Minibinder trials against mannitol-specific phosphotransferase enzyme IIA

The starting design was a three-helix, 77-residue binder set against the mannitol-specific phosphotransferase enzyme IIA component from the Terrabacteria group. All structures and binding effects here were computed, and none was measured.

Target: MKKVLELENIKVNLNSVSKEEAIRFAGEHLLNLGYVQKEYIDSMLRRENNLTTYIGNHVAIPHGDTGSASLVKTTGIVFHHYKKGVDFGKEKAHFIIGIASKDNYHLEILANIAEIFSDADLVKSFLKKEVTVEKVFKLLQGE

Starting binder: SDFRIYIRILRKFLSKAKNAEDKNIDELKEFLKEVEDVLEKFEKELKKDDTDNAQLRLFIIFLEIMQDFLLFKIKKQ

The two are predicted to dock like this:
């Protein structure tokens, strides 16, 4: 029914905010698109506080804590690009990928994201150019 | 560069997960144990923290999501 990722799931060139505000904004985006119940947002914040979801190469992947699958209506991903990044500690996250997952349909997409963002040269090159929703969508489709 | 090796391992587990619909409960529990063993190993590695642990976090997060998926499938049976 609802797709894991569409153009409306992508926001680009956002102005920097605090880590907590960025995670909340990703959760609100998931909520507004119908992927999660409201309580999922706080579960994402709790998960980050337990152990950061920053995974290197300017990427964070906030998601809910253990047992939060009951708060997910359908699996989906939102993708946020912050022009100047969000402070996650030693490095800034320029890409914040909010994940709501309750099934295996979307592990393939997560694996593709991991492959893309494990390539530091690709990420650096992508950030040097104008970032648009269409370019992000193509990148996530394996372009 | 060793991150590509971790991605290959994640792809292997993803392939096994695609067949989860065809697995009986004993097979699901066996796969869950395999995932949990790998997850525990990498969580211990993260605590040692002499190197860049950010990439290891991706591996752990993927395994956590897979663990939750397998637990959900087992509970449905």
């Amino acid at each position: 029914m609802k797709k894991v990722l569409e153009l409306e799931n992508i926001k680009v060139n956002l102005n920097s905010v605090s880590k907590e505000e960025a995670i909340r904004f990703a959760g609100e985006h998931l909520l507004n698109l119908g992927y999660v119940q409201k309580e999922y947002i706080d579960s994402m914040l709790r998960r980050e506080n337990n152990l950061t979801t920053y995974i290197g190469n300017h990427v964070a992947i906030p998601h809910g804590d253990t047992g939060s699958a009951s708060l997910v209506k359908t699996t989906g991903i939102v993708f946020h690009h912050y022009k100047k990044g969000v402070d996650f500690g030693k490095e800034k996250a320029h890409f914040i990928i909010g994940i709501a997952s309750k099934d295996n349909y979307h592990l393939e997409i997560l694996a593709n994201i991991a492959e893309i963002f494990s390539d530091a040269d690709l990420v650096k090159s992508f950030l040097k150019k104008e970032v648009t929703v269409e370019k992000v969508f193509k990148l996530l489709q394996g372009e | 560069s060793d991150f590509r090796i971790y991605i290959r391992i994640l792809r292997k587990f993803l392939s096994k997960a695609k067949n989860a619909e065809d697995k009986n409960i004993d097979e699901l529990k066996e796969f869950l144990k395999e995932v949990e063993d790998v997850l525990e190993k990498f969580e211990k590695e993260l605590k040692k923290d002499d190197t860049d642990n950010a990439q290891l976090r991706l591996f752990i997060i993927f395994l956590e999501i897979m663990q939750d998926f397998l637990l959900f499938k087992i509970k449905k049976q």

Helix 3 made most of the interface, resting hydrophobic side chains on target Ile55, Ile61, His63, Leu107 and Leu110, while its Glu64 formed a salt bridge with target Arg47. Helix 1 lay along the target from Leu107 to Ser118. This design was the first template, the running best on which mutations were made.

1. The trial changed leucine 46 to tyrosine in helix 2, and alanine 54 to isoleucine, isoleucine 61 to tyrosine and glutamate 64 to aspartate in helix 3. On the target, the leucine had touched Leu51, the alanine Ile55, the isoleucine Thr53, Ile61 and His63, and the glutamate Arg47. The variant was predicted to bind less avidly than the template, which stayed. It could not be placed reliably. Crowding by tyrosine or aspartate's shorter reach may have contributed.

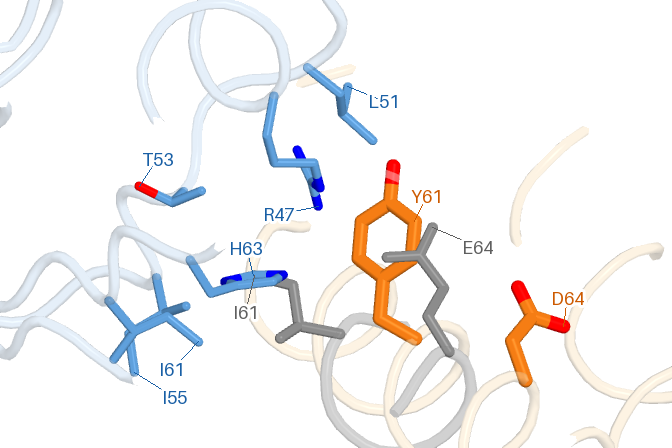
Isoleucine 61 to tyrosine and glutamate 64 to aspartate, old side chains gray and new orange, with target residues including Arg47 and His63 in blue. Here and below, any dashes link polar atoms that lie close in one sampled model; the text follows the consensus of the predictions, so the two can differ.

2. Helix 3 phenylalanine 72, which grazed target Lys102, went to aspartate. The change left predicted affinity about the same and was not kept. The aspartate found no lasting partner, suggesting that this position contributed little in this template.

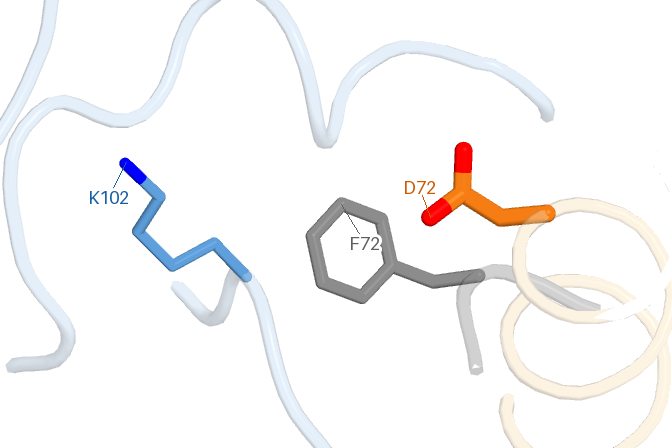
Phenylalanine 72 to aspartate, beside target Lys102.

3. Isoleucine 61 to valine shortened a side chain lying against target Thr53, Ile61 and His63. The computed verdict was neutral, and the template stood. Valine lost target Thr53 but held the other two, which apparently sufficed.

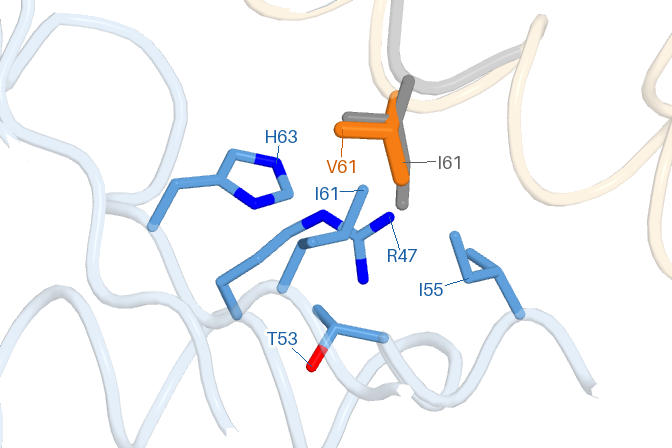
Isoleucine 61 to valine, with target Thr53, Ile61 and His63.

4. Phenylalanine 69 to valine removed a helix 3 ring from target Asp103 and Asn104. This binder was expected to bind more avidly and became the template. Valine nestled along the target loop from Ser101 to Asn104, while binder Met66, Asp68 and Phe72 gained contacts with target Leu107, Ser68 and Lys102, respectively. The smaller side chain probably let the helix settle closer.

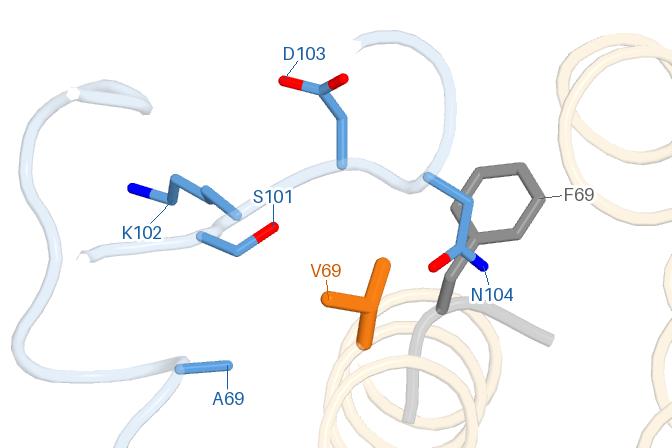
Phenylalanine 69 to valine, with target Ser101 through Asn104.

5. Helix 3 leucine 70, in marginal contact with target Asn104, went to histidine. The change decreased predicted affinity and was dropped. Histidine hydrogen-bonded to that asparagine, but binder Val69 lost its hold there. The new bond may not have repaid the lost packing.

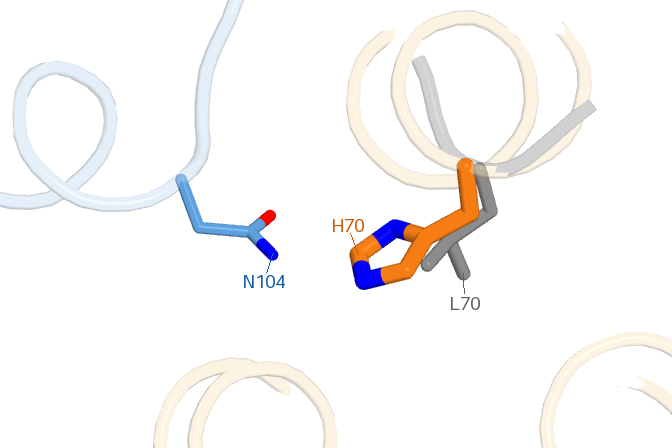
Leucine 70 to histidine, beside target Asn104.

6. The mutations were leucine 14 to isoleucine, isoleucine 61 to lysine, aspartate 68 to threonine and phenylalanine 72 to leucine. In order, the old residues had met target Leu107 and Glu108; Thr53, Ile61 and His63; Thr66 through Ala69; and Ala69, Ser70 and Lys102. The computed verdict was a large loss, so the template stayed. No dependable binding arrangement emerged. Burying lysine's charge at a packed position was one plausible cause.

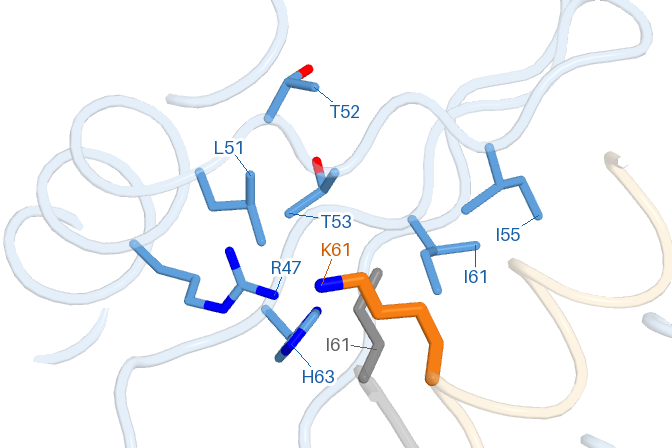
Isoleucine 61 to lysine, with target Arg47, Ile61 and His63.

7. Arginine 11 to aspartate and serine 15 to isoleucine, in helix 1, accompanied valine 69 to isoleucine. The arginine had bonded to target Asn112 and Glu115, the serine had no regular partner, and the valine lay along target Ser101 through Asn104. The variant was predicted to bind about as avidly as the template and was set aside. Binder Asp11 and Ile15 made no lasting contact, while Ile69 covered the same loop. The arginine's bonds seemed dispensable.

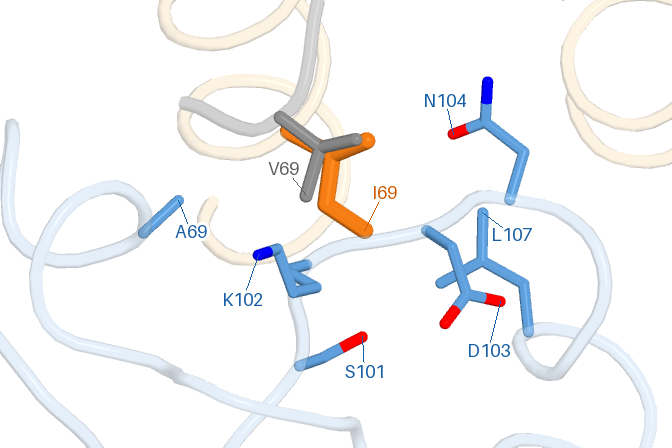
Valine 69 to isoleucine, with target Ser101 through Asn104.

8. The trial combined lysine 18 to isoleucine, glutamate 64 to tryptophan, aspartate 68 to phenylalanine and valine 69 to serine. These positions had engaged target Tyr105, Arg47, Thr66 through Ala69, and Ser101 through Asn104, respectively. The changes sharply decreased predicted affinity and were discarded. The binder's placement was uncertain, but aromatic rings presumably could not replace the acids' salt bridge and hydrogen bonds.

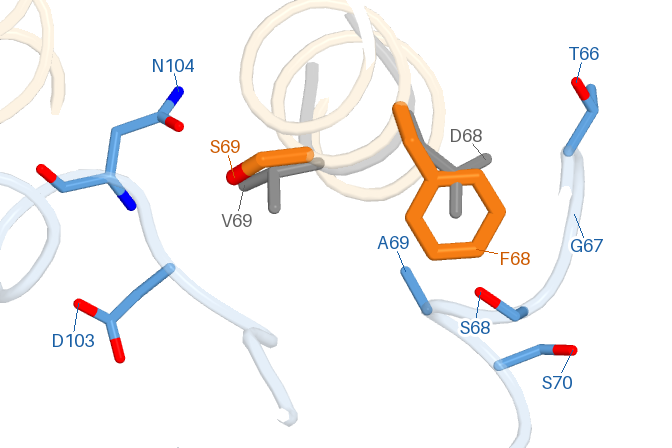
Aspartate 68 to phenylalanine and valine 69 to serine, overlaid on the template's pose, near target Thr66 through Ser70, Asp103 and Asn104.

9. Leucine 14 to arginine came with leucine 58 to isoleucine and isoleucine 65 to leucine. The old side chains had touched target Leu107 and Glu108, Ile55 and Ala114, and His63 and Leu107, respectively. The computed verdict was a gain, and all three entered the template. Binder Arg14 formed a salt bridge with target Glu108, although binder Arg11 lost its bonds. The new isoleucine added target Ile61 and Ser118, and the new leucine traded target Leu107 for Ile99 and Ser101. Charge pairing, closer fit or both could have helped.

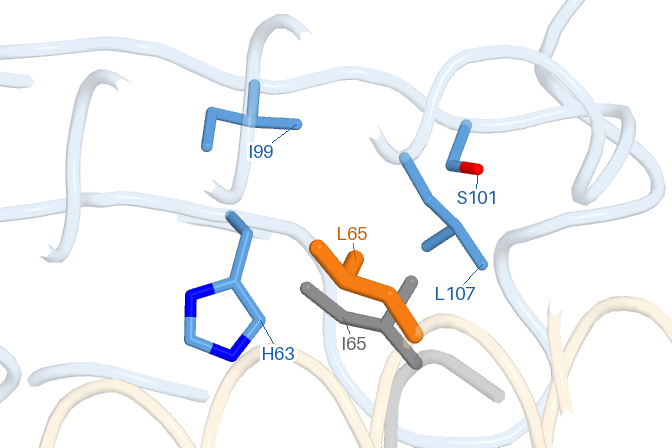
Isoleucine 65 to leucine, with target His63, Ile99, Ser101 and Leu107.

10. Arginine 14 to asparagine replaced the helix 1 partner of target Leu107 and Glu108. This binder was expected to bind about as avidly as the template, which kept arginine. Asparagine leaned on target Tyr105 and hydrogen-bonded to its backbone, perhaps offsetting the lost salt bridge.

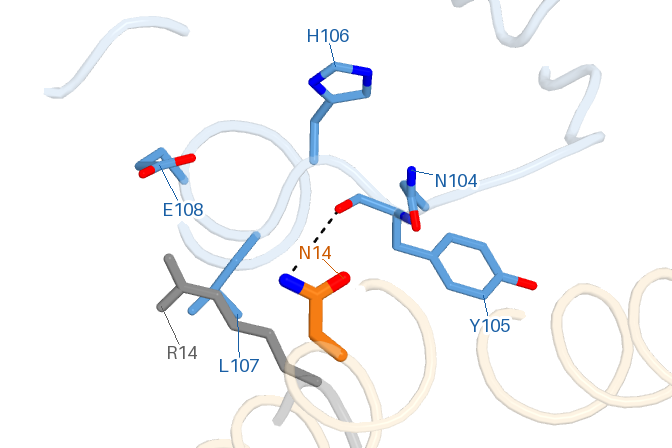
Arginine 14 to asparagine, with target Tyr105, Leu107 and Glu108.

11. Helix 3 phenylalanine 62, seated on target Leu110 and Ala114, went to leucine. The change did not appreciably alter predicted affinity and was not adopted. Leucine met target Leu110 and Ala111, suggesting that the ring was unnecessary.

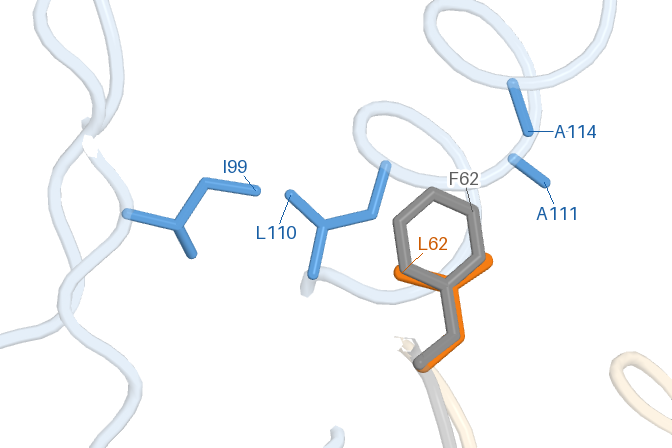
Phenylalanine 62 to leucine, with target Leu110, Ala111 and Ala114.

12. The mutations were phenylalanine 3 to asparagine, arginine 57 to histidine, isoleucine 61 to valine and methionine 66 to glutamate. Their respective target partners had been Ala114 and Glu115; Ile55; Ile61 and His63; and Asn104 and Leu107. The computed verdict was a loss, and the template stood. Binder His57 and Val61 kept those partners, but Asn3 only skimmed the surface, and Glu66 bonded to target Asn104 while leaving Leu107. Since valine alone had been tolerated earlier, lost hydrophobic contact at binder positions 3 and 66 seemed the likelier cause.

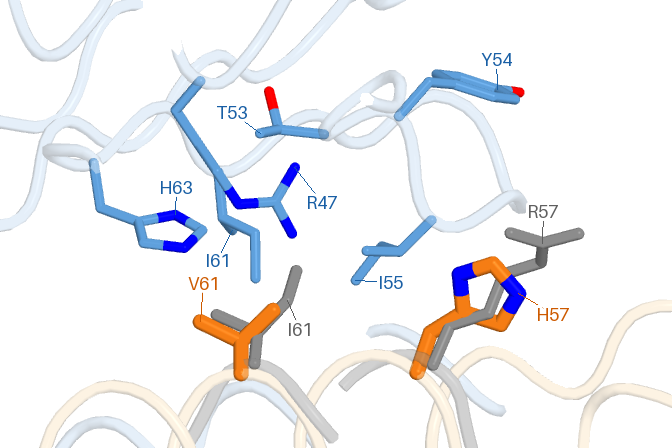
Isoleucine 61 to valine and arginine 57 to histidine, with target Ile55, Ile61 and His63.

13. Alanine 17 to phenylalanine joined glutamate 30 to aspartate and aspartate 68 to asparagine. The alanine had touched target Asn104, the helix 2 glutamate had no stable contact, and the aspartate had bonded to the target backbone from Gly67 to Ala69. The variant was predicted to bind about as avidly as the template, which stayed. Binder Phe17 reached target Asn104 and Leu107, and binder Asp30 remained unengaged. Binder Asn68, able to donate hydrogen bonds as well as accept them, bonded to target Ser68 and the backbone of Asp65 and Gly67. One network may simply have replaced another.

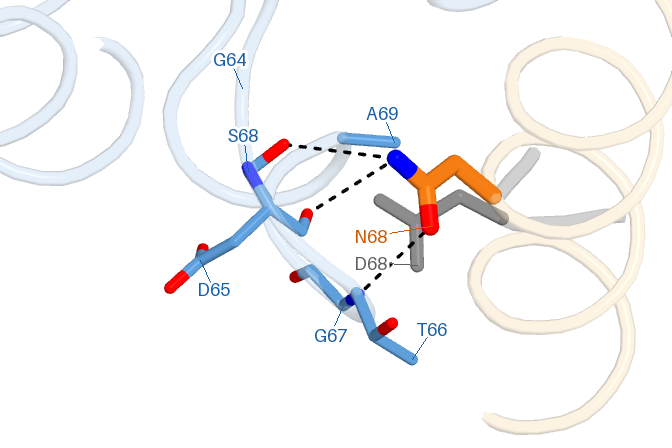
Aspartate 68 to asparagine, with target Gly64 through Ala69.

14. Helix 3 received phenylalanine 62 to tyrosine, glutamate 64 to serine and leucine 71 to phenylalanine. On the target, the phenylalanine had covered Leu110 and Ala114, the glutamate had bonded to Arg47 and His63, and the leucine had brushed Thr66. The changes greatly decreased predicted affinity and were dropped. Binder Tyr62 lay on target Leu107 and Leu110, while the other two held nothing consistently. Losing the glutamate's bonds was a likely cause, though it was not isolated.

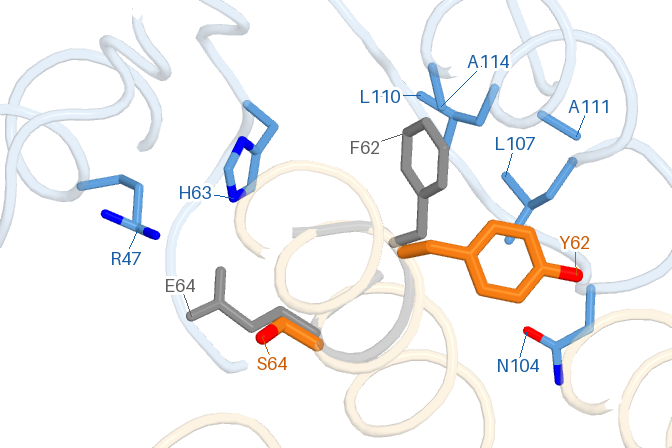
Phenylalanine 62 to tyrosine and glutamate 64 to serine, with target Arg47, His63, Leu107 and Leu110.

15. The trial combined arginine 4 to glutamate, alanine 54 to valine, phenylalanine 62 to serine and aspartate 68 to asparagine. The arginine had lacked a steady partner; the others had met target Ile55 and Ser118, Leu110 and Ala114, and Thr66 through Ala69, respectively. The computed verdict was a gain, making this the template. Binder Glu4 stayed free, and Val54 added target Gly56 and Asn57. The backbones of binder Ser62 and Met66 bonded to target His106, binder Ile58 reached target Leu110, and binder Asn68 repeated its trial 13 network. Removing the ring may have allowed repacking, but no single mutation could be credited.

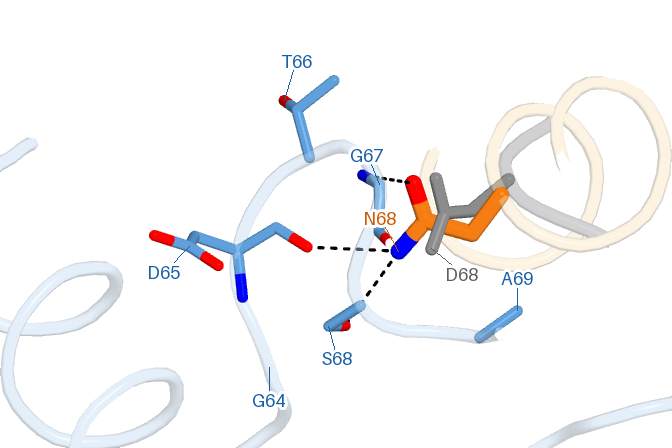
Aspartate 68 to asparagine, with target Asp65, Thr66, Gly67 and Ser68.

16. Phenylalanine 13 to alanine and lysine 18 to aspartate altered helix 1 residues without lasting contacts, while phenylalanine 72 to aspartate removed a ring from target Ala69, Ser70 and Lys102. This binder was expected to bind less avidly, and the template was retained. Binder Ala13 stayed unengaged, Asp18 hydrogen-bonded to target Asn104, and binder Asp72 formed a salt bridge with target Lys102, which also lay near the like charge of binder Lys76. The ring at 72 had made more contact than in trial 2, so its removal may now have cost more; alanine might also have loosened the binder's fold.

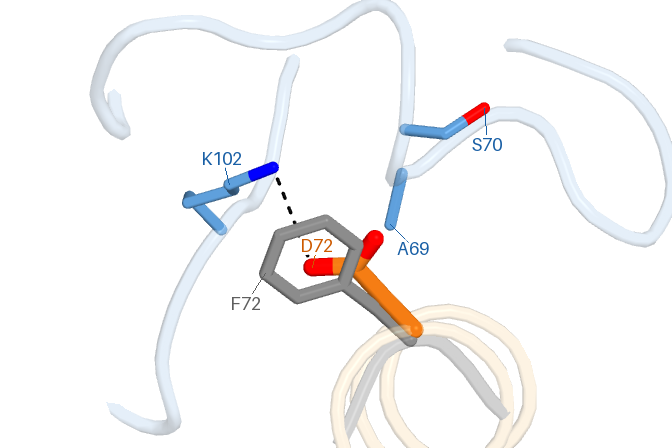
Phenylalanine 72 to aspartate, with target Ala69, Ser70 and Lys102.

The best design came from trial 15 and carried the mutations of trials 4, 9 and 15. It was predicted to bind far better than the start, with a confidently modelled interface.

Final binder: SDFEIYIRILRKFRSKAKNAEDKNIDELKEFLKEVEDVLEKFEKELKKDDTDNVQLRIFIISLELMQNVLLFKIKKQ

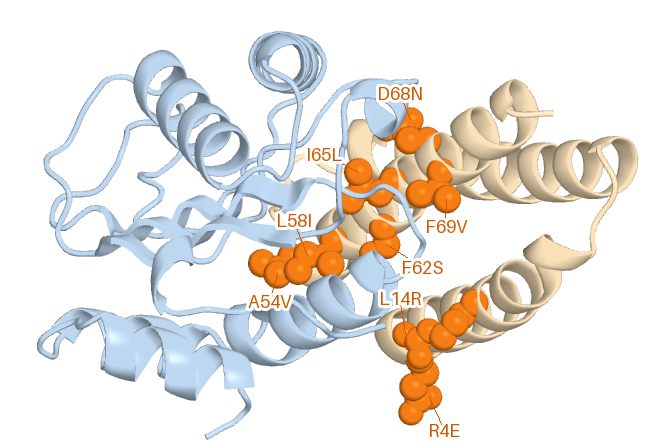
The final complex, with the target pale blue, the binder pale orange and side chains differing from the start as orange spheres.

The predictions favored an interface carried by binder helix 3. Aliphatic side chains at binder positions 54, 58, 61 and 65 covered the target surface around Ile55, Ile61, His63, Ile99 and Leu110. Valine or isoleucine at 69 suited the target loop from Ser101 to Asn104, with phenylalanine at 72 beside target Lys102. The polar anchors were glutamate at 64, facing target Arg47, and aspartate or asparagine at 68, bonding to the target backbone around Gly67. Binder position 62 needed no ring, and the helix 1 salt bridges appeared replaceable.

The predictions disfavored phenylalanine at binder position 69 and histidine at 70. On the weaker evidence of combined mutations, they also argued against replacing binder Glu64, or placing charges at its packed positions 61, 66 and 72, even where a new polar bond formed.